# Tuning an antibody against an H-type lectin domain

The target is an H-type lectin domain protein from Pseudoruegeria, possibly just one domain of it: MKDEVIRTPFIQQLLHLSSSSAVISATDELFNHVDTGDYMWTGDGERRVEMNFIFKQPFLDVPVMSIALSGADADQSTNLRFNLSAENVTATGFTAVFLTWDNTHIARASVSWTAIGPIAQPGAGRTSKTKG

The starting binder is an antibody Fv: VH: EVQLQQSGPELVKPGASVKISCKTSGYTFTKGLMYWVKQSLGKSLEWIGGNSPYSGKTTYKQFFKGKATLTVDKSSSTAYMELRSLTSEDSAVYYCARFGLIDGKKSEFWGQGTSVTVSS VL: DIVMTQSQKFMSTSVGDRVSVTCKSSQNVHSVLAWYQQKPGQSPKALIYSASTRYSGVPDHFTGSGSGTDFTLTISNVQSADLAEYFCQQRDVDSSTFGGGTKLEIK

The predicted pose of the binder on its target:
């Protein structure tokens, strides 16, 4: 009998590149449909999984997005088909979209995304760091 | 043994609504996919819509949007389809069906059908 | 909507023969086509998915073939139990559609 560990998916890491720019990224499992028999595994035709993300810190303007597959488990008896994209990108968030089609069956997939963009500078006249 | 047991025949008047039930036994209700099909006398099958009992996603064929409402009750392992504003063109046999997996292989299970007759 | 056409509404055959039920889609549905058998008074039974893959428990004298727009269900060594109507279904898009059906009669 499984006891499900409750965790927060897609823990976001923030790295300041400068006083005016930052990187936010996260990596996690986007879906697991083989254990539930859900549509990415048991269904046919065009199918998609979407997940909305809110950046842990908003950017000043729309960031540049990169999103990539970091892992996949798929049926070996059919061709692997997918498209992975970051859509509706704003200064506050975006939607990850994993699309498959035809007779492809995908058991589970993990993705990694990275947002790079401008952040608000600290107020004028402040030092960027004080020694403690 | 997997069974999808549908509610019994309905004889109703135009303008009324009907709610058809589809109870799953012998298979985990939240696994796989559920869908509904209409078969009018002497006609082919028409896909109405479907849902994923686990994720709650529901899709309708455009023609049936506003006519059919698909819901699930996980606690009773039962899916429902409500048809509203019935006309004689809604008279048909309605099936529930679902995709599933048995020992890693695709399986498809069908209910016995529910006859709906709309008399004017 | 994608129209699925089964041009033969009725087919007559004899036990032991080979028969082919055809299905044509109005546009490319890739390999996302299913076949169903419906015996009189019964619910449909799924035979084939992905154009050529049999569901578990389906006899191997049912064979599916084709891709794109032209699909065939072949029934080899026809048996009396194969008396039924056969439907194709495209599942490539959310608005899934069925063919009009082909009734197989056994002499």
């Amino acid at each position: 009998m499984k006891d499900e560990v409750i965790r927060t998916p897609f823990i976001q890491q923030l790295l300041h590149l400068s006083s005016s720019s930052a990187v936010i990224s996260a990596t996690d499992e986007l879906f697991n449909h083989v254990d539930t028999g859900d549509y990415m595994w048991t269904g046919d035709g065009e199918r998609r999984v979407e997940m909305n993300f809110i950046f842990k810190q908003p950017f000043l303007d729309v960031p540049v997005m990169s999103i990539a597959l970091s892992g996949a488990d798929a049926d070996q008896s059919t061709n692997l088909r997918f498209n992975l994209s970051a859509e509706n990108v704003t200064a506050t968030g975006f939607t990850a979209v994993f699309l498959t089609w035809d007779n492809t069956h995908i058991a589970r997939a993990s993705v990694s995304w990275t947002a790079i963009g401008p952040i608000a500078q600290p107020g004028a006249g402040r030092t960027s760091k004080t020694k403690g | 043994e997997v069974q999808l047991q549908q509610s019994g025949p309905e004889l109703v008047k135009p303008g009324a609504s009907v709610k058809i039930s589809c109870k799953t036994s012998g298979y985990t209700f939240t696994k796989g996919l559920m869908y509904w099909v209409k078969q009018s006398l002497g006609k082919s099958l028409e896909w109405i819509g479907g849902n994923s009992p686990y994720s709650g996603k529901t899709t309708y064929k455009q023609f049936f949007k506003g006519k059919a409402t698909l819901t699930v009750d996980k606690s009773s392992s039962t899916a429902y389809m409500e048809l509203r504003s019935l006309t004689s063109e809604d008279s048909a046999v309605y099936y529930c069906a679902r995709f599933g997996l048995i020992d890693g292989k695709k399986s498809e299970f069908w209910g016995q059908g529910t006859s709906v007759t709309v008399s004017s | 909507d994608i129209v699925m056409t089964q041009s033969q509404k009725f087919m007559s055959t004899s036990v032991g023969d080979r028969v082919s039920v055809t299905c044509k889609s109005s546009q490319n549905v890739h390999s996302v086509l299913a076949w169903y058998q419906q015996k009189p008074g019964q619910s449909p039974k799924a035979l084939i998915y992905s154009a050529s893959t049999r569901y578990s428990g389906v006899p191997d004298h049912f064979t599916g073939s084709g891709s794109g727009t032209d699909f065939t269900l072949t029934i080899s060594n026809v048996q009396s139990a194969d008396l039924a109507e056969y439907f194709c279904q495209q599942r490539d898009v959310d608005s899934s559609t069925f063919g009009g059906g082909t009734k197989l009669e056994i002499k």

The site is rich in acidic loops. It includes the stretch from Val34 to Glu46, with Tyr39, Trp41 and Thr42 in helical structure, along with Arg48, Asp75, Thr78, Arg81, Asp102, Asn103 and His105. Target residues have no prefix, while H: and L: mark the binder's heavy and light chains, each numbered sequentially.

Nothing here is measured: all structures and binding effects are computed predictions. Each round starts from the parent sequence, the best design so far.

## Round 1

H:Leu33 rests against Asp38 and Tyr39, and H:Ser55 grazes Asp38. Does H:Leu33Arg with H:Ser55Thr raise binding?

Prediction: It doesn't; it lowers it.

The model cannot place this variant reliably. Arginine may fit poorly against Tyr39 despite the nearby acid, but either substitution could be responsible.

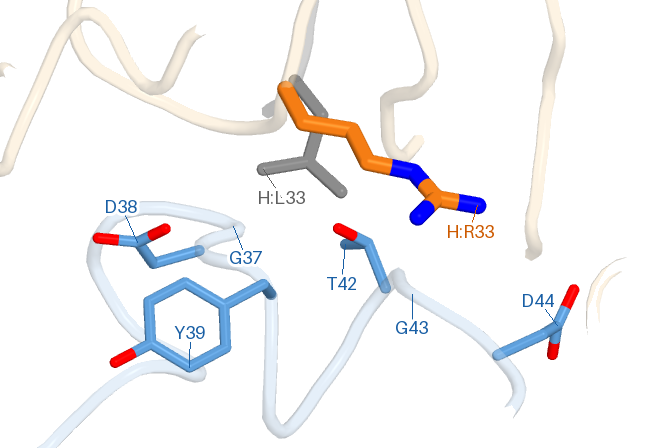
H:Leu33Arg overlaid on the parent's pose near Asp38 and Tyr39, with the old side chain gray, the new one orange and target residues blue. These views use one predicted model apiece and draw its polar contacts as dashes; the text follows the consensus of the predictions, so the two can differ.

## Round 2

L:Arg91 forms a salt bridge with Asp44 and a backbone hydrogen bond with Gly45, while H:Ser55 skims Asp38. Is binding enhanced by L:Arg91Phe with H:Ser55Thr?

Prediction: No, diminished.

No dependable complex emerges. Phenylalanine cannot balance the charge of Asp44, a plausible cost, though its effect is not separated from the threonine's.

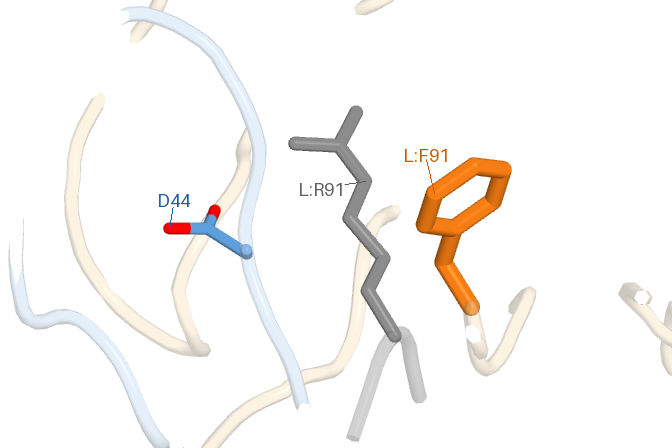
L:Arg91Phe beside Asp44.

## Round 3

In CDR-H3, H:Lys106 pairs with Asp44 and hydrogen-bonds to His105 and the Thr42 backbone. L:Asp94 only brushes Glu46. Suppose H:Lys106Arg and L:Asp94Ser are introduced. What happens to binding?

Prediction: It likely improves greatly.

H:Arg106 forms a salt bridge with Asp75, lies against His105, and hydrogen-bonds to that histidine and the Trp41 backbone. Its broad guanidinium group seems suited to linking these partners. L:Ser94 makes no consistent contact but may relieve repulsion from Glu46. The credit cannot be divided, and both substitutions carry forward.

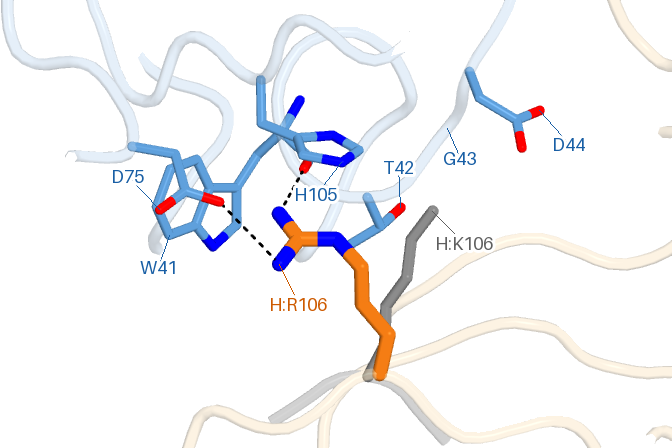
H:Lys106Arg among Trp41, Thr42, Asp44, Asp75 and His105.

## Round 4

H:Lys57, in CDR-H2, now has only marginal contact with Tyr39 and Arg48. After H:Lys57Tyr, how well does the antibody bind?

Prediction: Probably less well than before.

The new ring settles against Tyr39, so the contacts do not explain the decline. Losing a positive charge near an acidic surface may matter.

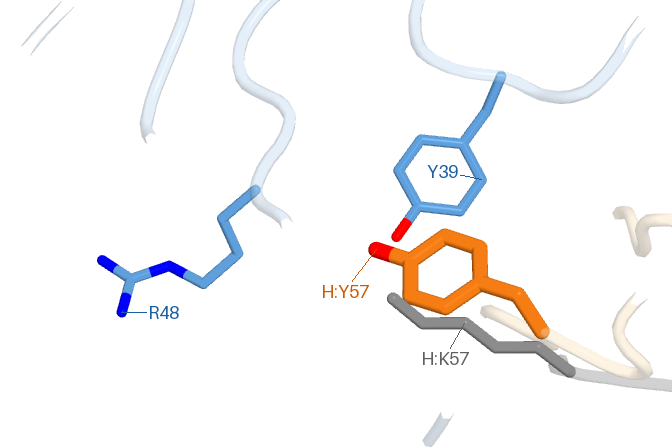
H:Lys57Tyr beside Tyr39 and Arg48.

## Round 5

L:Val32, in CDR-L1, nestles against Asp44, Gly45 and Asp102. Does L:Val32Ala make the binder stick better?

Prediction: No, it makes binding much worse.

The variant has no convincing docked position. In this particular parent, valine's extra methyl groups may help seat the light chain between the target's loops.

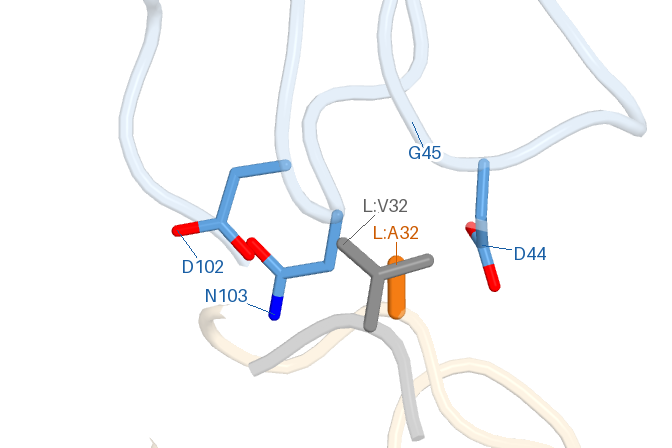
L:Val32Ala near Asp44, Gly45, Asp102 and Asn103.

## Round 6

L:His30 leans on Asp102, and H:Lys57 sits at the fringe of Tyr39 and Arg48. Would a variant with L:His30Tyr and H:Lys57Tyr beat the parent sequence?

Prediction: Probably not; it would fall short.

The tyrosines contact Asp102 and Tyr39, respectively. L:Val93 gains contacts with Asp44 and Arg47, but L:Val32 leaves Gly45, L:Arg91 loses its packing against Asp44, and L:Asp92 loses its backbone bond to Glu46. Since H:Lys57Tyr is unfavorable alone, the effect of L:His30Tyr is unclear.

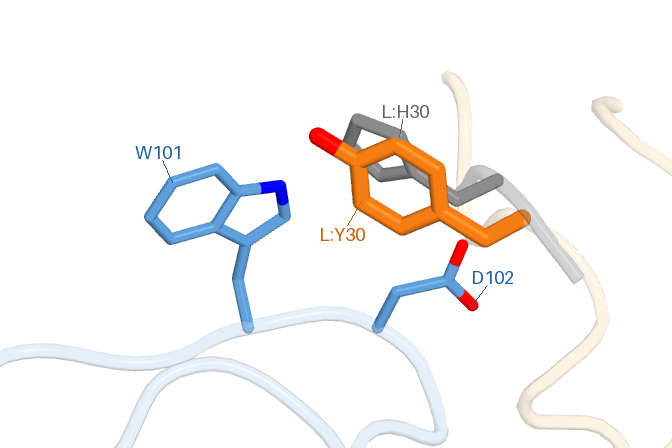
L:His30Tyr beside Trp101 and Asp102.

## Round 7

H:Gly32 bonds backbone to backbone with Thr36, and H:Ser55 lightly contacts Asp38. Does H:Gly32Leu with H:Ser55Thr raise binding?

Prediction: It doesn't; it lowers it sharply.

The complex is too uncertain to interpret. Glycine permits close backbone approaches that leucine could obstruct, although threonine may contribute too.

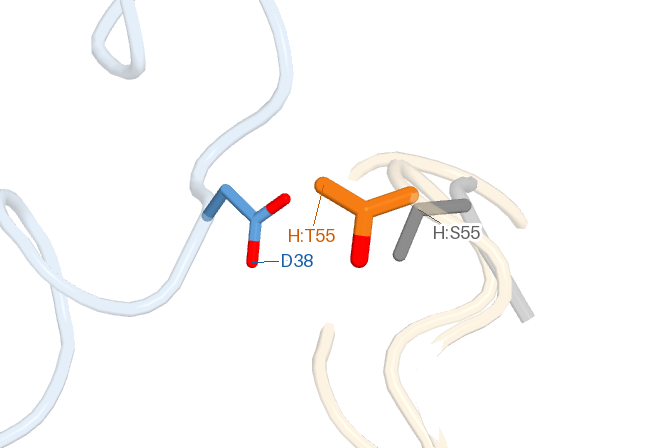
H:Ser55Thr overlaid on the parent's pose beside Asp38.

## Round 8

H:Gly32 holds the Thr36 backbone, while L:Val32 meets Asp44, Gly45 and Asp102. Is binding enhanced by H:Gly32Gln with L:Val32Phe?

Prediction: No, greatly diminished.

The model finds no trustworthy arrangement. Both substitutions add bulk where the chains come close, so crowding at either is a reasonable guess.

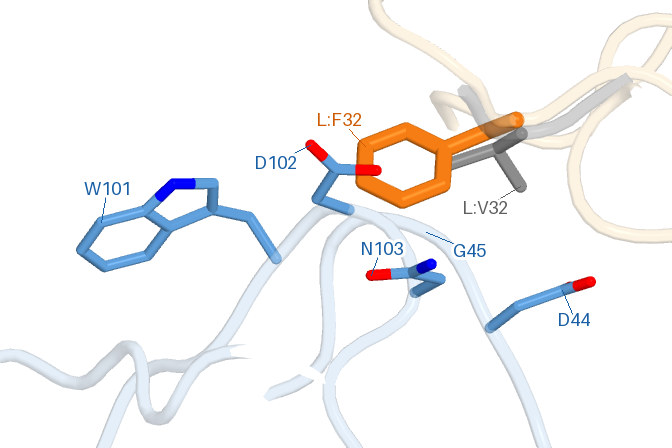
L:Val32Phe overlaid on the parent's pose near Asp44, Gly45 and Asp102.

## Round 9

H:Lys31 lies against Thr36, and H:Arg106 links Trp41, Asp75 and His105. Suppose H:Lys31Asn and H:Arg106Gly are introduced. What happens to binding?

Prediction: It probably weakens a great deal.

The binder's placement becomes uncertain. Glycine cannot supply arginine's side-chain interactions, a likely cost, and both substitutions remove positive charge facing an acidic site.

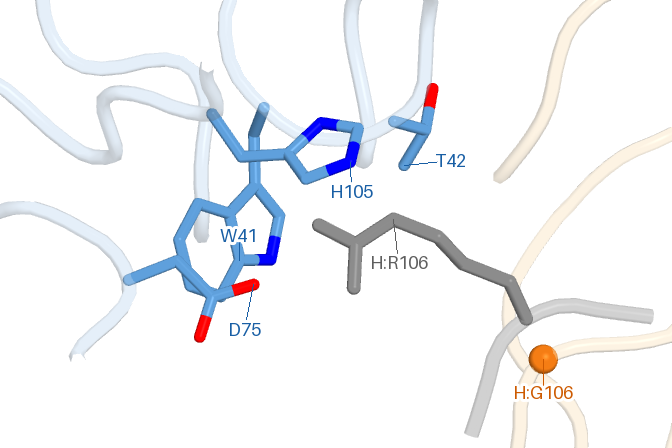
H:Arg106Gly overlaid on the parent's pose near Trp41, Asp75 and His105.

## Round 10

L:Asp92 shares a backbone hydrogen bond with Glu46, and H:Arg106 still engages Trp41, Asp75 and His105. After H:Arg106Lys and L:Asp92Tyr, how well does the antibody bind?

Prediction: Probably far less well than before.

No reliable contacts can be read. Lysine keeps the charge but may miss arginine's hydrogen-bond geometry, and tyrosine may crowd CDR-L3. The pairing prevents a clean test of the reversion.

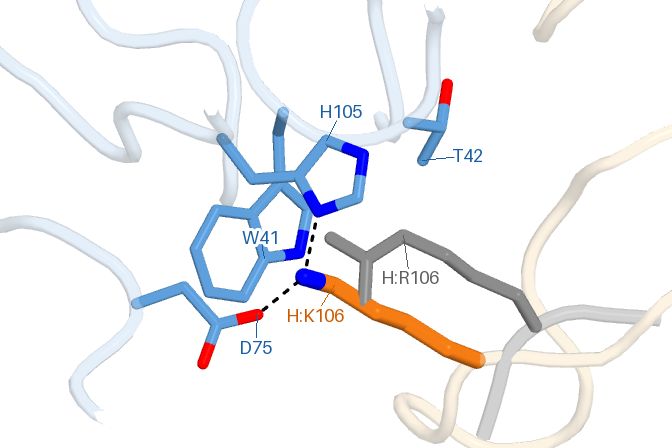
H:Arg106Lys near Trp41, Thr42, Asp75 and His105.

## Round 11

H:Lys31 contacts Thr36, and L:Val32 sits among Asp44, Gly45 and Asp102. Do H:Lys31Ser and L:Val32Arg make the binder stick better?

Prediction: No, they make binding much worse.

The model cannot settle on a complex. Arginine complements the nearby aspartates in charge but may be too large for the space. Losing H:Lys31 could also hurt.

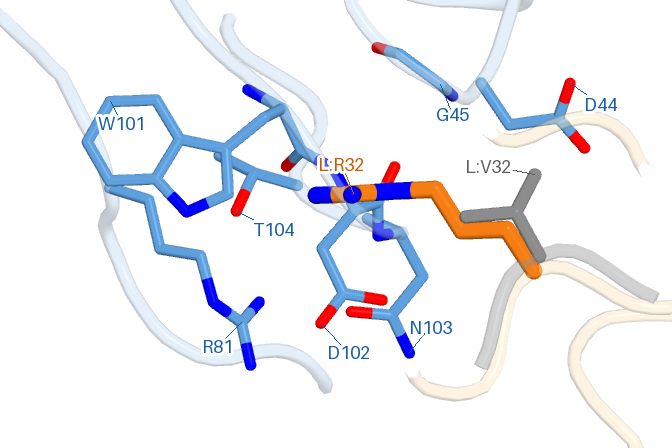
L:Val32Arg overlaid on the parent's pose near Asp44, Arg81 and Asp102.

## Round 12

H:Phe99, in CDR-H3, rests on Thr42 and Gly43, and L:Asp92 bonds to the Glu46 backbone. Would a variant with H:Phe99Lys and L:Asp92Ser beat the parent sequence?

Prediction: Most likely, yes.

H:Lys99 forms a salt bridge with Asp44, L:Ser92 keeps the backbone bond, and H:Lys57 now lies against Tyr39. Adding a base and removing an acid may both suit this negative surface, though neither is tested alone. Both carry forward.

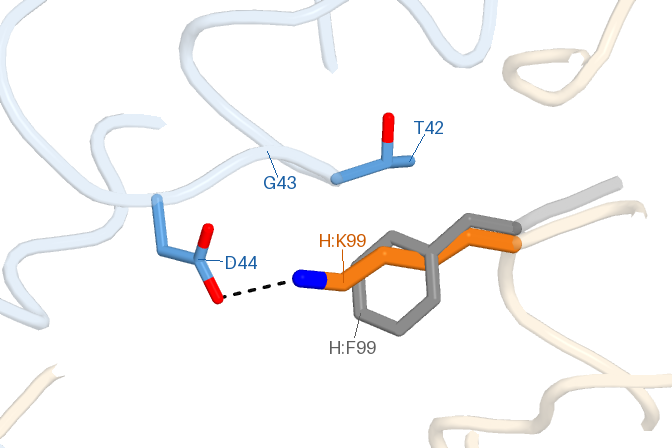
H:Phe99Lys beside Thr42, Gly43 and Asp44.

## Round 13

L:Val32 still touches Asp44, Gly45 and Asp102. Does L:Val32Ala raise binding in the current parent sequence?

Prediction: It does.

L:Ala32 sits against Asn103. L:His30 and the L:Ser92 backbone gain hydrogen bonds to Asp102, while L:Ser31 switches from Asp102 to Asn103. The L:Arg91 salt bridge with Asp44 and the L:Ser92 bond to Glu46 disappear.

The same substitution is strongly unfavorable in round 5, and only H:Phe99Lys and L:Asp92Ser distinguish the two parents. Perhaps H:Lys99 now secures Asp44, freeing the light chain to shift toward Asn103. The alanine carries forward.

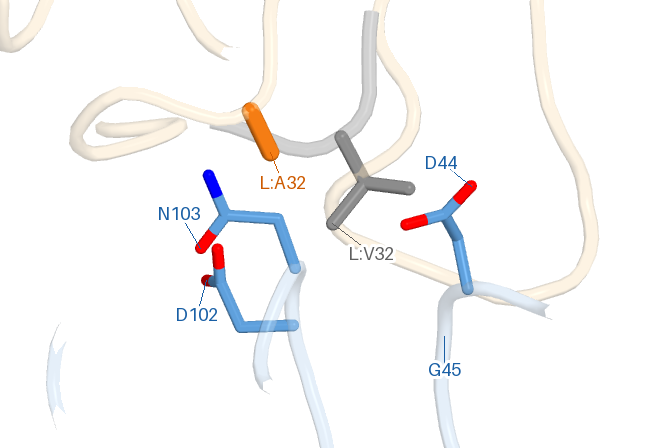
L:Val32Ala with Asp44, Gly45, Asp102 and Asn103.

## Round 14

H:Ser55 now hydrogen-bonds to Asp38, and H:Arg106 retains Trp41, Asp75 and His105. Is binding enhanced by H:Ser55Thr with H:Arg106Phe?

Prediction: No, diminished.

Phenylalanine fits against Trp41, Thr42 and His105 without arginine's salt bridge or hydrogen bonds, and threonine only grazes Asp38. Bonds from H:Lys57 to Arg48 and from L:Ser94 to Glu46 also vanish. Aromatic packing apparently cannot repay these combined polar losses.

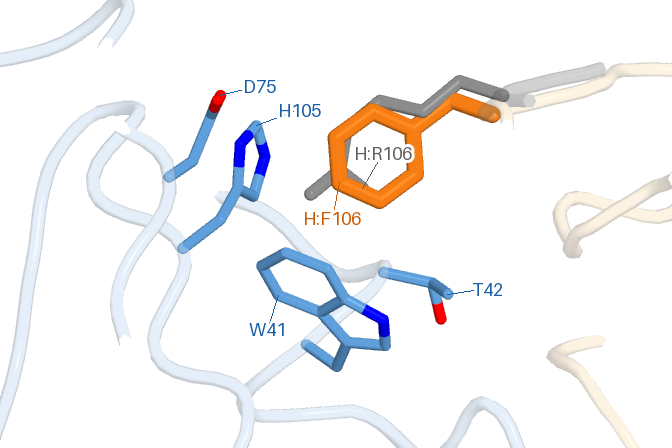
H:Arg106Phe among Trp41, Thr42, Asp75 and His105.

## Round 15

L:Ser31 hydrogen-bonds to Asn103, and L:Ser92 to Asp102. Suppose L:Ser31Arg and L:Ser92Leu are introduced. What happens to binding?

Prediction: It probably weakens severely.

L:Arg31 hardly reaches Asn103. L:Leu92 rests against Asp102 and keeps the backbone bond, but has no hydroxyl to offer. L:Ser94 loses bonds to Glu46, while L:Arg91 regains its Asp44 salt bridge. Small polar residues seem to suit this patch, though either substitution could dominate.

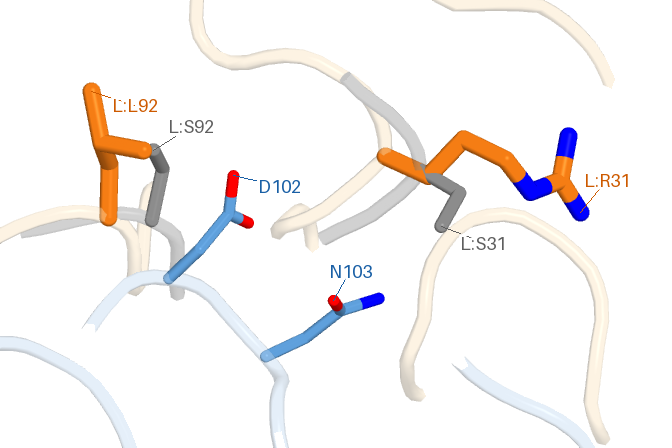
L:Ser92Leu and L:Ser31Arg beside Asp102 and Asn103.

## Round 16

H:Lys31 lies along Asp35 and Thr36, and L:Ser94 hydrogen-bonds to Glu46. After H:Lys31His and L:Ser94Gln, how well does the antibody bind?

Prediction: Probably about as well as before.

Histidine keeps the Thr36 contact, while glutamine only skims Asp44 through Arg47. Hydrogen bonds from H:Arg106 to His105 and from L:Ser50 to Asn103 are lost, so the contacts do not explain the tie. The parent sequence stays.

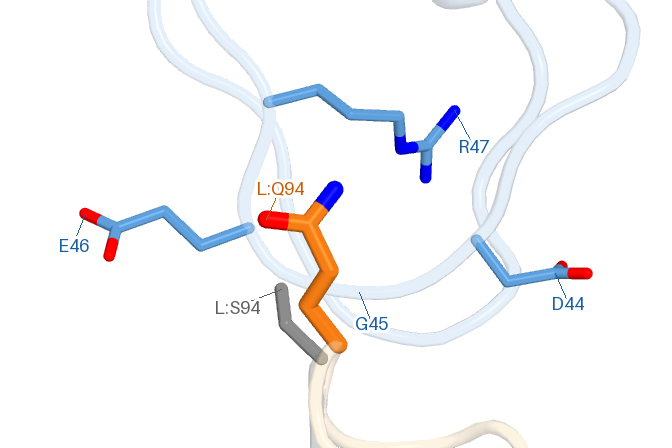
L:Ser94Gln near Asp44, Gly45, Glu46 and Arg47.

## What the predictions favor

The best design comes from round 13: VH: EVQLQQSGPELVKPGASVKISCKTSGYTFTKGLMYWVKQSLGKSLEWIGGNSPYSGKTTYKQFFKGKATLTVDKSSSTAYMELRSLTSEDSAVYYCARKGLIDGKRSEFWGQGTSVTVSS VL: DIVMTQSQKFMSTSVGDRVSVTCKSSQNVHSALAWYQQKPGQSPKALIYSASTRYSGVPDHFTGSGSGTDFTLTISNVQSADLAEYFCQQRSVSSSTFGGGTKLEIK

It carries H:Phe99Lys, H:Lys106Arg, L:Val32Ala, L:Asp92Ser and L:Asp94Ser. Its predicted binding is far better than the starting design's, with moderate confidence in the modelled interface.

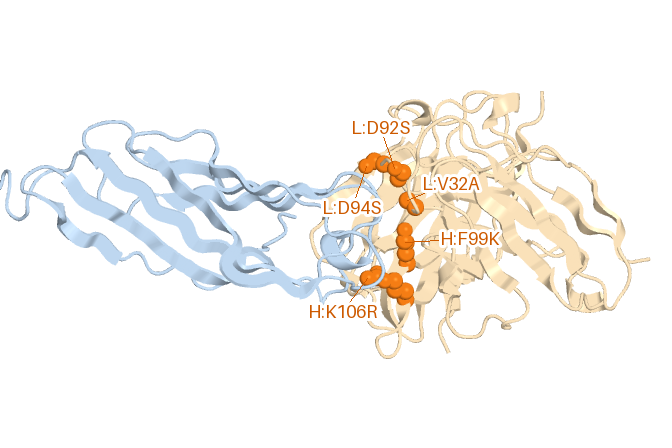
The final complex, with the target pale blue, the binder pale orange and side chains that differ from the start as orange spheres.

The predictions favor well-placed positive charge in CDR-H3: H:Lys99 at Asp44, and H:Arg106 linking Asp75, Trp41 and His105. Around them, H:Leu33 and H:Leu101 provide nonpolar contact with Tyr39 and Trp41, H:Gly32 meets the Thr36 backbone, and H:Ser52 and H:Ser55 offer hydroxyls to Asp38. Lysine is preferred to tyrosine at H:57.

On the light chain, they favor small, uncharged side chains: L:Ser31 at Asn103, L:Ser92 at Asp102 and L:Ser94 at Glu46, where glutamine also appears tolerable. Alanine at L:32 helps only in the parent containing H:Lys99 and L:Ser92.

They argue against bulk at H:32, L:31, L:32 and L:92, and against replacing H:Arg106, although this evidence comes from paired substitutions. Positive charge alone does not seem enough: every variant adding arginine at H:33, L:31 or L:32 is predicted to bind worse.